Target, the DNA/RNA-binding protein Alba from Nitrososphaerota: MSSEASEVKESEVKESEVKESEVKESNRDAGGTRDTIFIGKKPLMAYVTATLIQLASIPKVSIKARGMSIGRAVDVAQIISRKTENAGYTIGDIKIGSESLESKDGRQRNVSTIDIEVKRT

Starting minibinder, 91 residues: DEDEEDEYARRQDAEEEELIDLIVRIIILYQKLKKRKGNRRYIKPIRKLLKRVRKIFKKNPELADEEIEDRLRRLLRRIAEREEEEEDEDQ

Folding the sequences together gives this model.
Amino acid sequence: MSSEASEVKESEVKESEVKESEVKESNRDAGGTRDTIFIGKKPLMAYVTATLIQLASIPKVSIKARGMSIGRAVDVAQIISRKTENAGYTIGDIKIGSESLESKDGRQRNVSTIDIEVKRT
Amino acid sequence: DEDEEDEYARRQDAEEEELIDLIVRIIILYQKLKKRKGNRRYIKPIRKLLKRVRKIFKKNPELADEEIEDRLRRLLRRIAEREEEEEDEDQ
């Protein structure tokens, strides 16, 4: 007959799910002065979700990509723009550019880049 | 059959679309909660939407990752803190 701490665990979710020591540093500067999402190989949904959640905390986010990921960055930005068009968000500046990268064979090559701003108005 | 594969893909797209719609609703409500005192009427709807998001992630683990769950957990904490602050102010 343990009476089992009486199943008063309504507040348990708040306590057990928050380990502040592990995220303290990254949360100090409203996203650690990083308002940027770098597009890689994860599913597009992961980047869309991360960008939207970041936009809950700060008013502007930058979506950046290089080379073959540029199309994915445009897709992410377009999905967000469509889903938030009635909520005061818009695509801001779009910058394209080039970076010099070193290939596996040691040669330098240029890779296109993009930086797409999404912002709350 | 080709029709089955197309239907499976459409179902998965629909679940991703629902997830995005839920998150957008949460963001809109959270911005209203942050902007004005006395807007605590948005807290309960936000909590309901967040619980639905977590249920979708449990049913579809491939849509969730640890970073997204950490960000959602932090949002829940901020909402709980806001709820306590508004109770104290509303004497």
């Amino acid at each position: 007959m343990s009476s089992e701490a009486s199943e008063v665990k309504e507040s348990e979710v708040k306590e057990s799910e928050v380990k502040e020591s592990e995220v303290k540093e990254s949360n100090r500067d409203a996203g650690g002065t990083r308002d940027t999402i770098f597009i890689g190989k994860k599913p597009l949904m992961a980047y869309v979700t991360a960008t939207l959640i970041q936009l809950a905390s700060i008013p502007k986010v930058s979506i950046k990509a290089r080379g073959m990921s540029i199309g994915r960055a445009v897709d992410v930005a377009q999905i967000i723009s469509r889903k938030t068009e009635n909520a005061g968000y818009t695509i801001g500046d779009i910058k394209i550019g080039s970076e010099s990268l070193e290939s596996k064979d040691g040669r330098q090559r240029n890779v296109s880049t993009i930086d797409i701003e999404v912002k709350r108005t | 059959d080709e029709d089955e594969e197309d239907e499976y893909a459409r179902r998965q797209d629909a679940e991703e679309e629902e997830l995005i719609d839920l998150i957008v609703r949460i963001i809109i409500l959270y911005q209203k909660l942050k902007k004005r005192k006395g807007n605590r009427r948005y807290i309960k709807p936000i909590r309901k939407l967040l619980k639905r998001v977590r249920k979708i992630f449990k049913k579809n683990p491939e849509l969730a990752d640890e970073e997204i769950e950490d960000r959602l957990r932090r949002l829940l904490r901020r909402i709980a803190e806001r709820e306590e602050e508004e109770e104290d102010e509303d004497q």

The site is a largely hydrophobic helical surface running from target Met45 to Ala56, bordered by target Lys42, Lys83, Ala87, Tyr89 and Arg120. The binder meets it mainly with helices 1 and 3. Below, residues belong to the binder unless assigned to the target, and the parent is the best design so far. All structures are models, and every effect on binding is computed, not measured.

## Mutant 1

Ile68Asn + Arg71Ile, both in helix 3, scores level with the parent. Ile68 packs against target Ala46 and Thr49; asparagine instead hydrogen-bonds to that alanine's backbone and touches target Ala50. Ile71 keeps contact with target Ile53 and Gln54 but cannot form arginine's hydrogen bond to the latter. The parent stays.

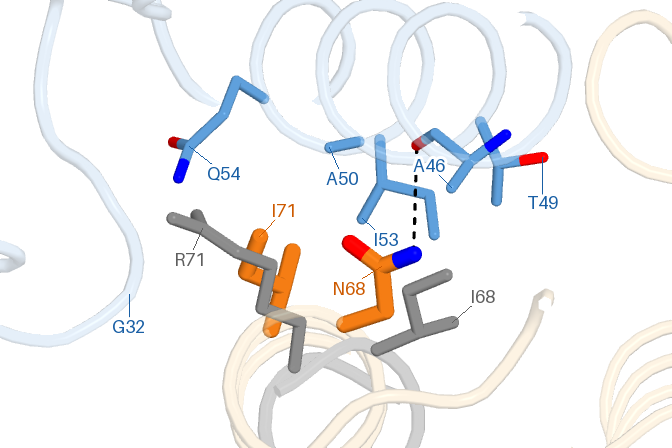
Ile68Asn + Arg71Ile near target Ala46, Thr49, Ile53 and Gln54, with old side chains gray, new ones orange and target residues blue. These views use one predicted model apiece and draw its polar contacts as dashes; a bond that most other predictions lack is treated as absent in the text.

## Mutant 2

Ile28Leu + Arg71Pro leaves predicted binding about unchanged and is not kept. In helix 1, leucine covers target Ala87 as isoleucine does. Proline, usually awkward in a helix, packs against target Ile53 and Gln54, again without the hydrogen bond.

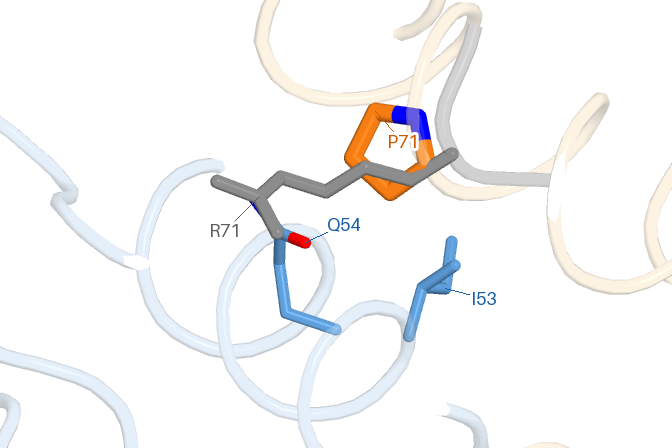
Arg71Pro beside target Ile53 and Gln54, with the old binder overlaid on the new pose.

## Mutant 3

Glu67Asp + Arg74Leu, in helix 3, scores far above the parent and replaces it. The shorter Asp67 still grazes target Lys42 and now also target Ala50. Arg74 has no lasting contact, whereas leucine brushes target Gln54 and Ser57, and Arg71 gains packing against target Gln54. Helix 3 may seat better, but these light contacts hardly explain so large a gain, and neither replacement can be credited alone.

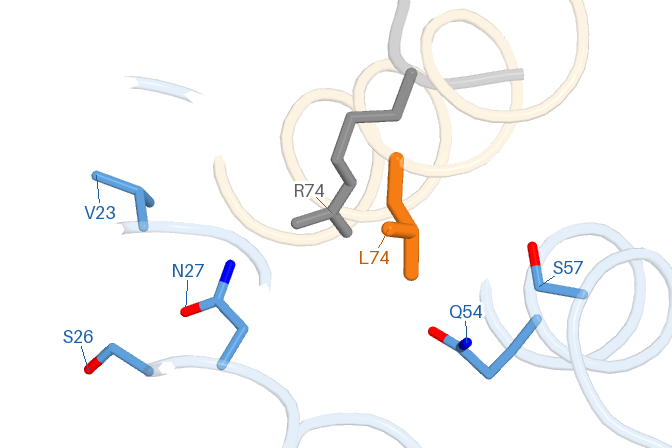
Arg74Leu with target Gln54 and Ser57.

## Mutant 4

Asp65Gln makes no appreciable difference to predicted binding and is set aside. This loop residue trades its salt bridge with target Lys42 for packing against target Tyr47 and Ala50, while Ile68 loses its packing. Glu66 takes over the salt bridge, which may compensate.

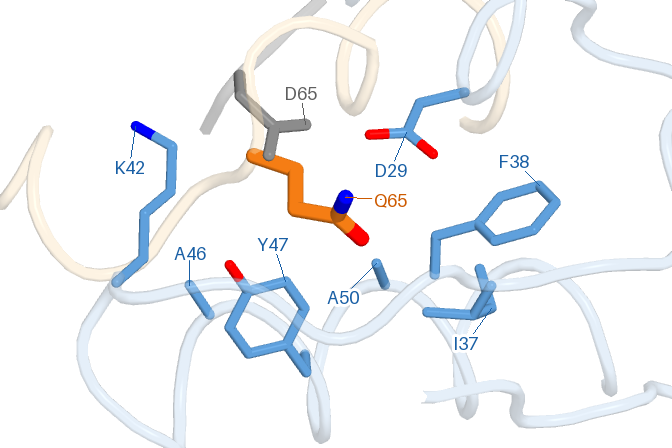
Asp65Gln near target Lys42, Tyr47 and Ala50, with the old binder overlaid on the new pose.

## Mutant 5

Glu17Gln + Asp21Lys is predicted to impair binding and is dropped. Both helix 1 acids face target Lys83. Neutral Gln17 loses the salt bridge, Lys21 makes no lasting contact, and Val24 no longer packs against the target lysine. That positive side chain probably prefers acidic neighbors.

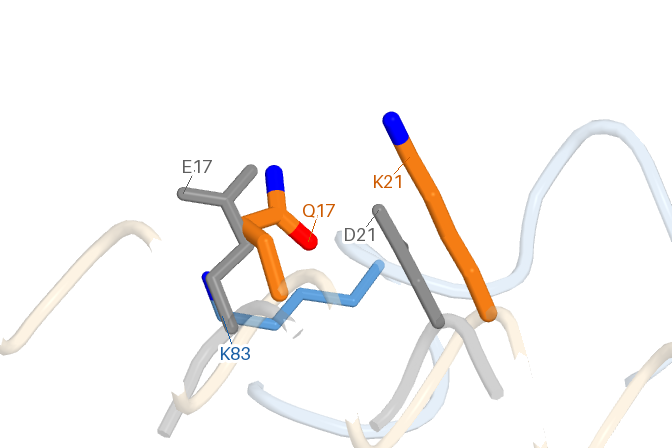
Glu17Gln + Asp21Lys opposite target Lys83.

## Mutant 6

Ile23Thr scores below the parent, which stays. From helix 1, isoleucine spans target Thr49, Leu52 and Ile53; the smaller, polar threonine reaches only target Leu52. The pose shifts, and Ile20 loses its own contact with that leucine. This patch appears to need hydrophobic bulk.

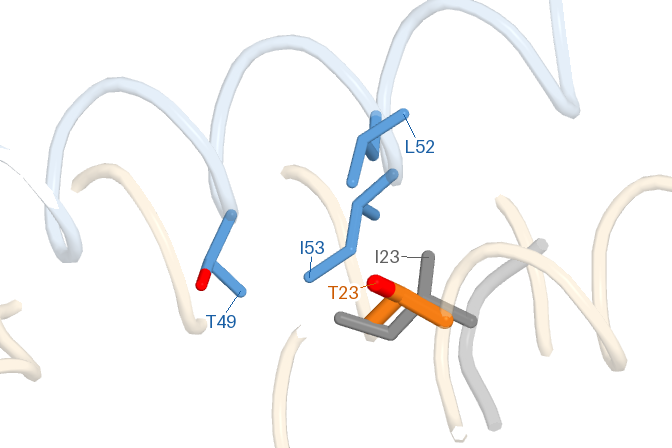
Ile23Thr with target Thr49, Leu52 and Ile53.

## Mutant 7

With Gln31Ile + Glu84Phe, predicted binding is impaired, and neither replacement is kept. Ile31 in helix 1 still packs against target Arg120 but lacks the amide that hydrogen-bonds to it. Position 84 in helix 3 has no stable target contact either way, making position 31 the likelier, though unproven, cause.

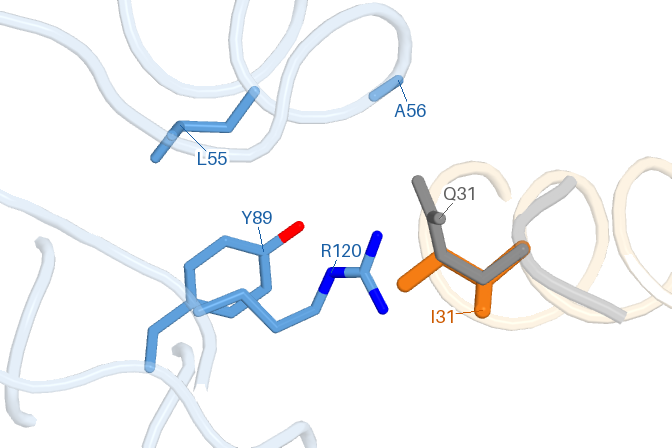
Gln31Ile near target Tyr89 and Arg120.

## Mutant 8

Arg71Leu + Glu81Tyr scores far below the parent and is discarded. In this parent, Arg71 hydrogen-bonds to target Gln54 and to the backbone of target Arg34 and Thr36. Leucine offers only packing, against target Ala50, Ile53 and Gln54, while position 81 stays off the interface. The starting design lacks those backbone bonds, which may explain why mutants 1 and 2 tolerate losing the arginine.

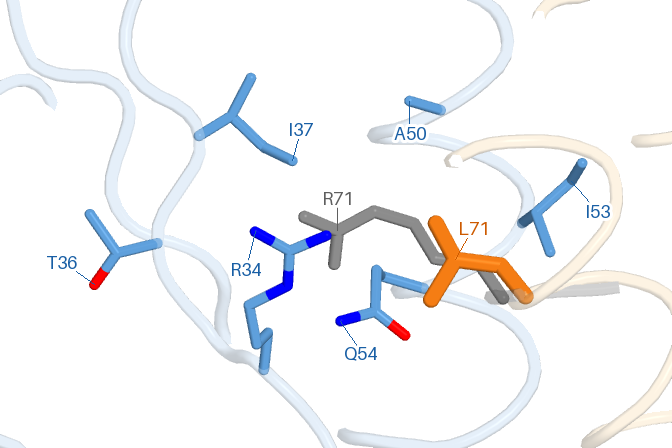
Arg71Leu with target Arg34, Thr36, Ile53 and Gln54.

## Mutant 9

Gln31Met + Leu74Val is predicted to impair binding, so the parent stands. Methionine packs against target Arg120 without glutamine's hydrogen bond. The shorter Val74 grazes target Ser57 but no longer Gln54, and Arg71 loses its bond to the backbone of target Thr36. Either replacement could be responsible.

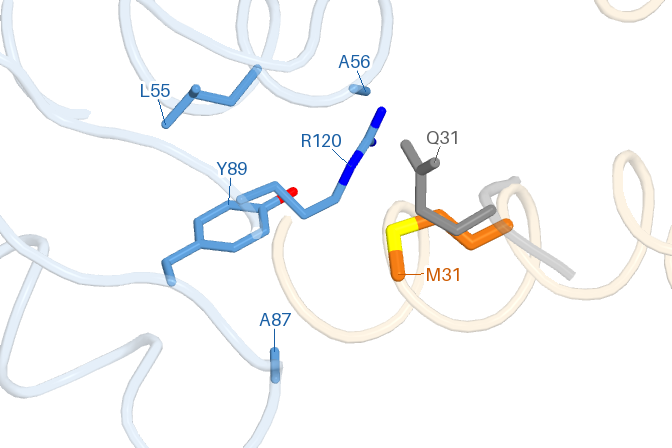
Gln31Met near target Tyr89 and Arg120.

## Mutant 10

Asp21Glu scores about the same as the parent and is not adopted. Aspartate only grazes target Lys83 in this parent, and the longer glutamate makes no lasting contact. Keeping the charge may matter more than the exact reach.

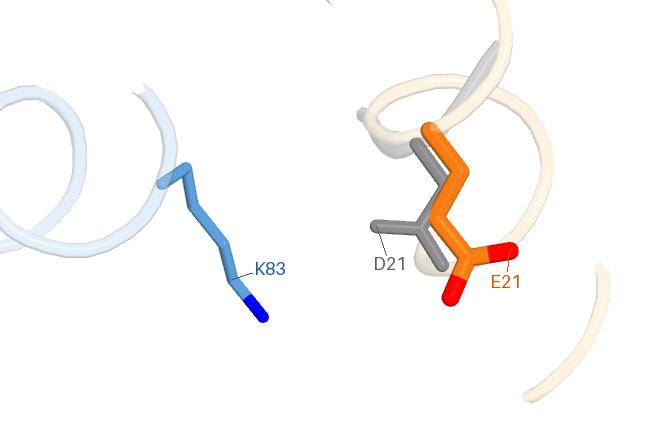
Asp21Glu near target Lys83.

## Mutant 11

Arg77Tyr has little effect on predicted binding, and the parent stays. Neither side chain holds a steady target contact from this helix 3 position. The Gln31 hydrogen bond to target Arg120 also disappears, so that bond alone may not explain mutants 7 and 9.

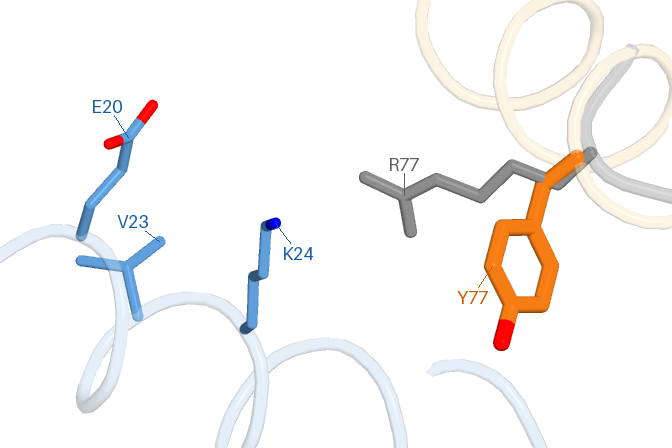
Arg77Tyr with target Glu20, Val23 and Lys24.

## Mutant 12

Arg78Asn ties with the parent and is not carried forward. From helix 3, arginine packs against target Ser57 and hydrogen-bonds to its backbone, whereas asparagine just brushes it. This peripheral bond seems dispensable.

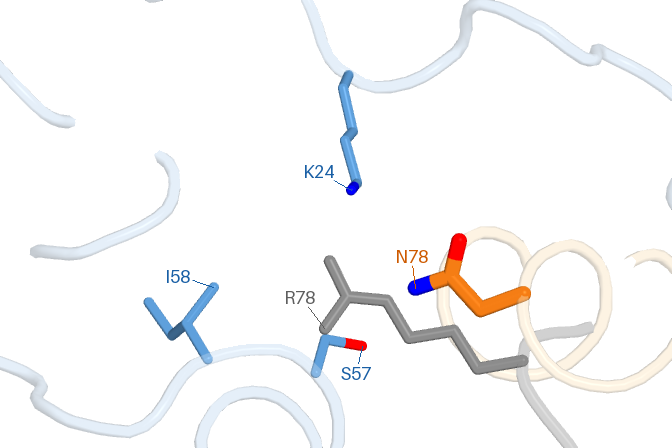
Arg78Asn beside target Ser57 and Ile58.

## Mutant 13

Ile27Phe is predicted to impair binding greatly and is dropped. In helix 1, isoleucine fits among target Leu52, Ala56 and Tyr89. The ring loses target Leu52 and extends to target Leu55 and Arg120. Ile20 also loses target Leu52, and Arg71 its backbone hydrogen bonds, suggesting that the extra bulk unsettles both helices.

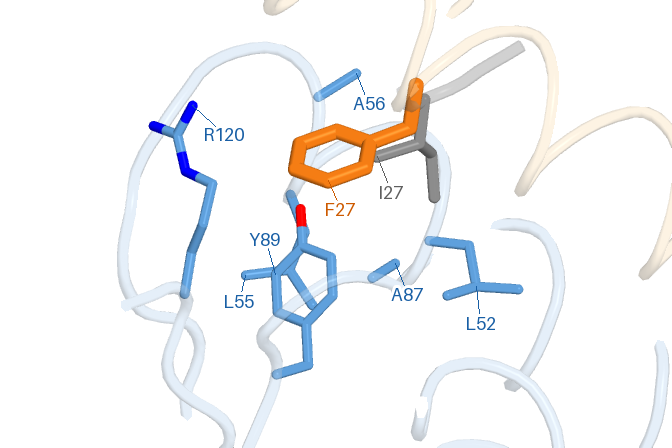
Ile27Phe among target Leu52, Leu55, Ala56, Tyr89 and Arg120.

## Mutant 14

Asp67Phe falls far below the parent, which is retained. Aspartate lightly touches target Lys42 and Ala50; phenylalanine packs against target Ile37 and Ala50. Added packing does not explain the drop, though removing an acid near the target lysine, or crowding the space Arg71 uses, might.

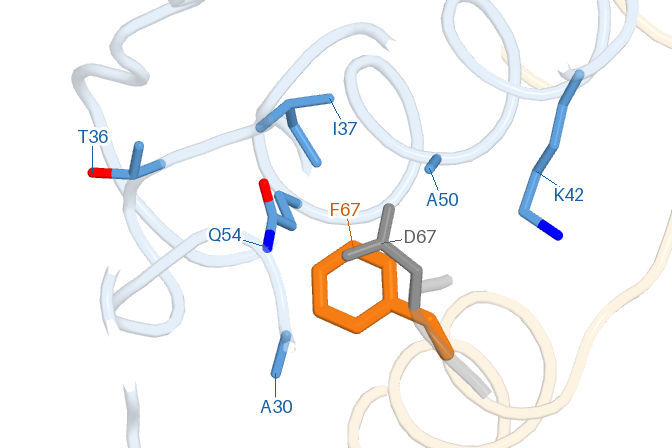
Asp67Phe near target Ile37, Lys42 and Ala50.

## Mutant 15

Ile23Thr + Leu75Lys scores far below the parent and is discarded. The complex cannot be modeled with confidence, so the new contacts are unknown. In the parent, Leu75 of helix 3 covers target Ala56. A charge there plausibly compounds the loss seen with Ile23Thr alone.

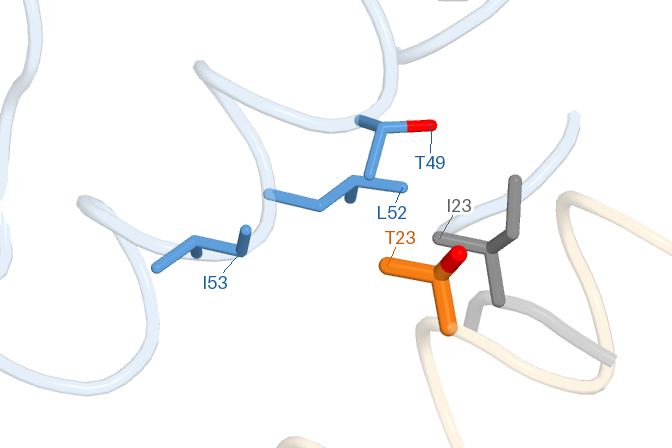
Ile23Thr with target Thr49, Leu52 and Ile53.

## Mutant 16

For Arg78Thr + Glu84Arg, the prediction is impaired binding, and the parent remains. Threonine loses contact with target Ser57, position 84 stays clear of the target, and Gln31 loses its bond to target Arg120. Mutants 11 and 12 tolerate similar losses, so the contacts leave this result unexplained.

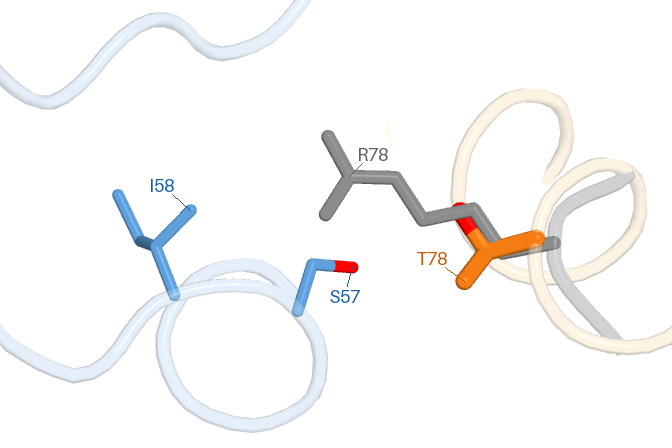
Arg78Thr near target Ser57 and Ile58.

## Mutant 17

Glu16Gln is predicted to improve binding and becomes the parent. Both side chains pack against target Met45 from helix 1. Ile20 gains contact with target Thr49 while Phe57 loses it. A neutral amide is probably easier than a carboxylate to place against hydrophobic methionine.

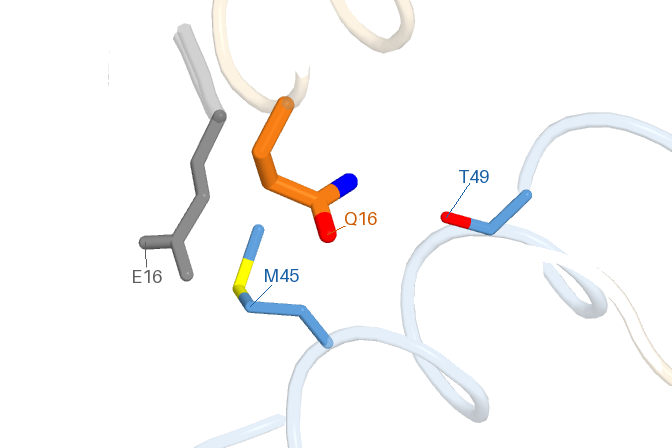
Glu16Gln with target Met45 and Thr49.

## Mutant 18

Lys35Glu + Val53Ile scores on a par with the parent and is not kept. Glu35 in helix 1 adds a salt bridge with target Arg120, where lysine has no stable contact. Position 53 in helix 2 stays off the interface. Arg71 loses a bond to the backbone of target Thr33, possibly offsetting the new bridge.

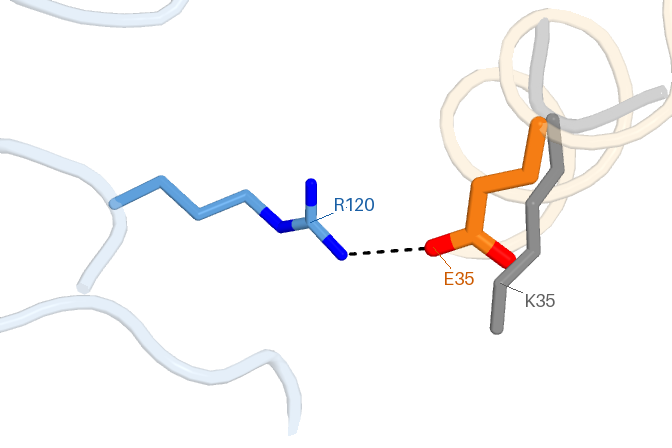
Lys35Glu beside target Arg120.

## The final design

The best design is mutant 17, carrying Glu16Gln + Glu67Asp + Arg74Leu. It scores far above the start, with a confidently modeled interface.

Final sequence: DEDEEDEYARRQDAEQEELIDLIVRIIILYQKLKKRKGNRRYIKPIRKLLKRVRKIFKKNPELADEDIEDRLRLLLRRIAEREEEEEDEDQ

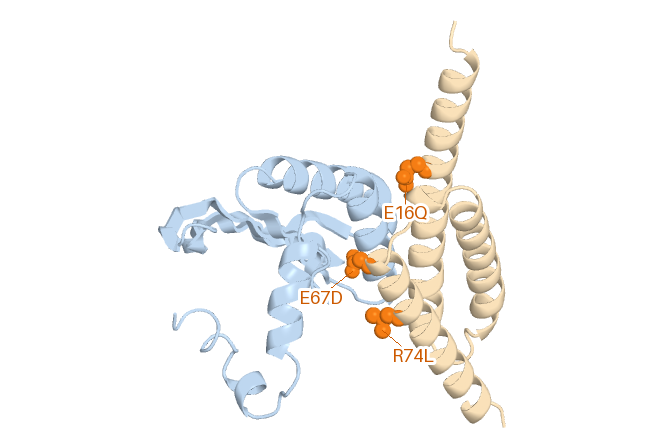
The whole final complex, with the target pale blue, the binder pale orange and side chains that differ from the start as orange spheres.

## What this target wants

The predictions favor an aliphatic core over target Met45, Leu52, Ile53 and Ala56, supplied by Ile20, Ile23, Val24, Ile27, Leu72 and Leu75. Fit matters: both a smaller polar residue at 23 and an aromatic ring at 27 are disfavored.

Around that core, the models prefer neutral Gln16 against target Met45 and acids at 17 and 21 facing target Lys83. In helix 3 they favor Asp67 together with Leu74, a setting in which Arg71 can hydrogen-bond to the target backbone around Arg34 and Thr36. Gln31 near target Arg120 is worth keeping, although its replacements are tested only in pairs.

Positions 65, 77 and 78 each tolerate a replacement, and a new salt bridge from 35 brings no evident gain. The predictions argue against phenylalanine at 67, and more tentatively against lysine at 21 or 75 and against losing Arg71 once its backbone bonds have formed.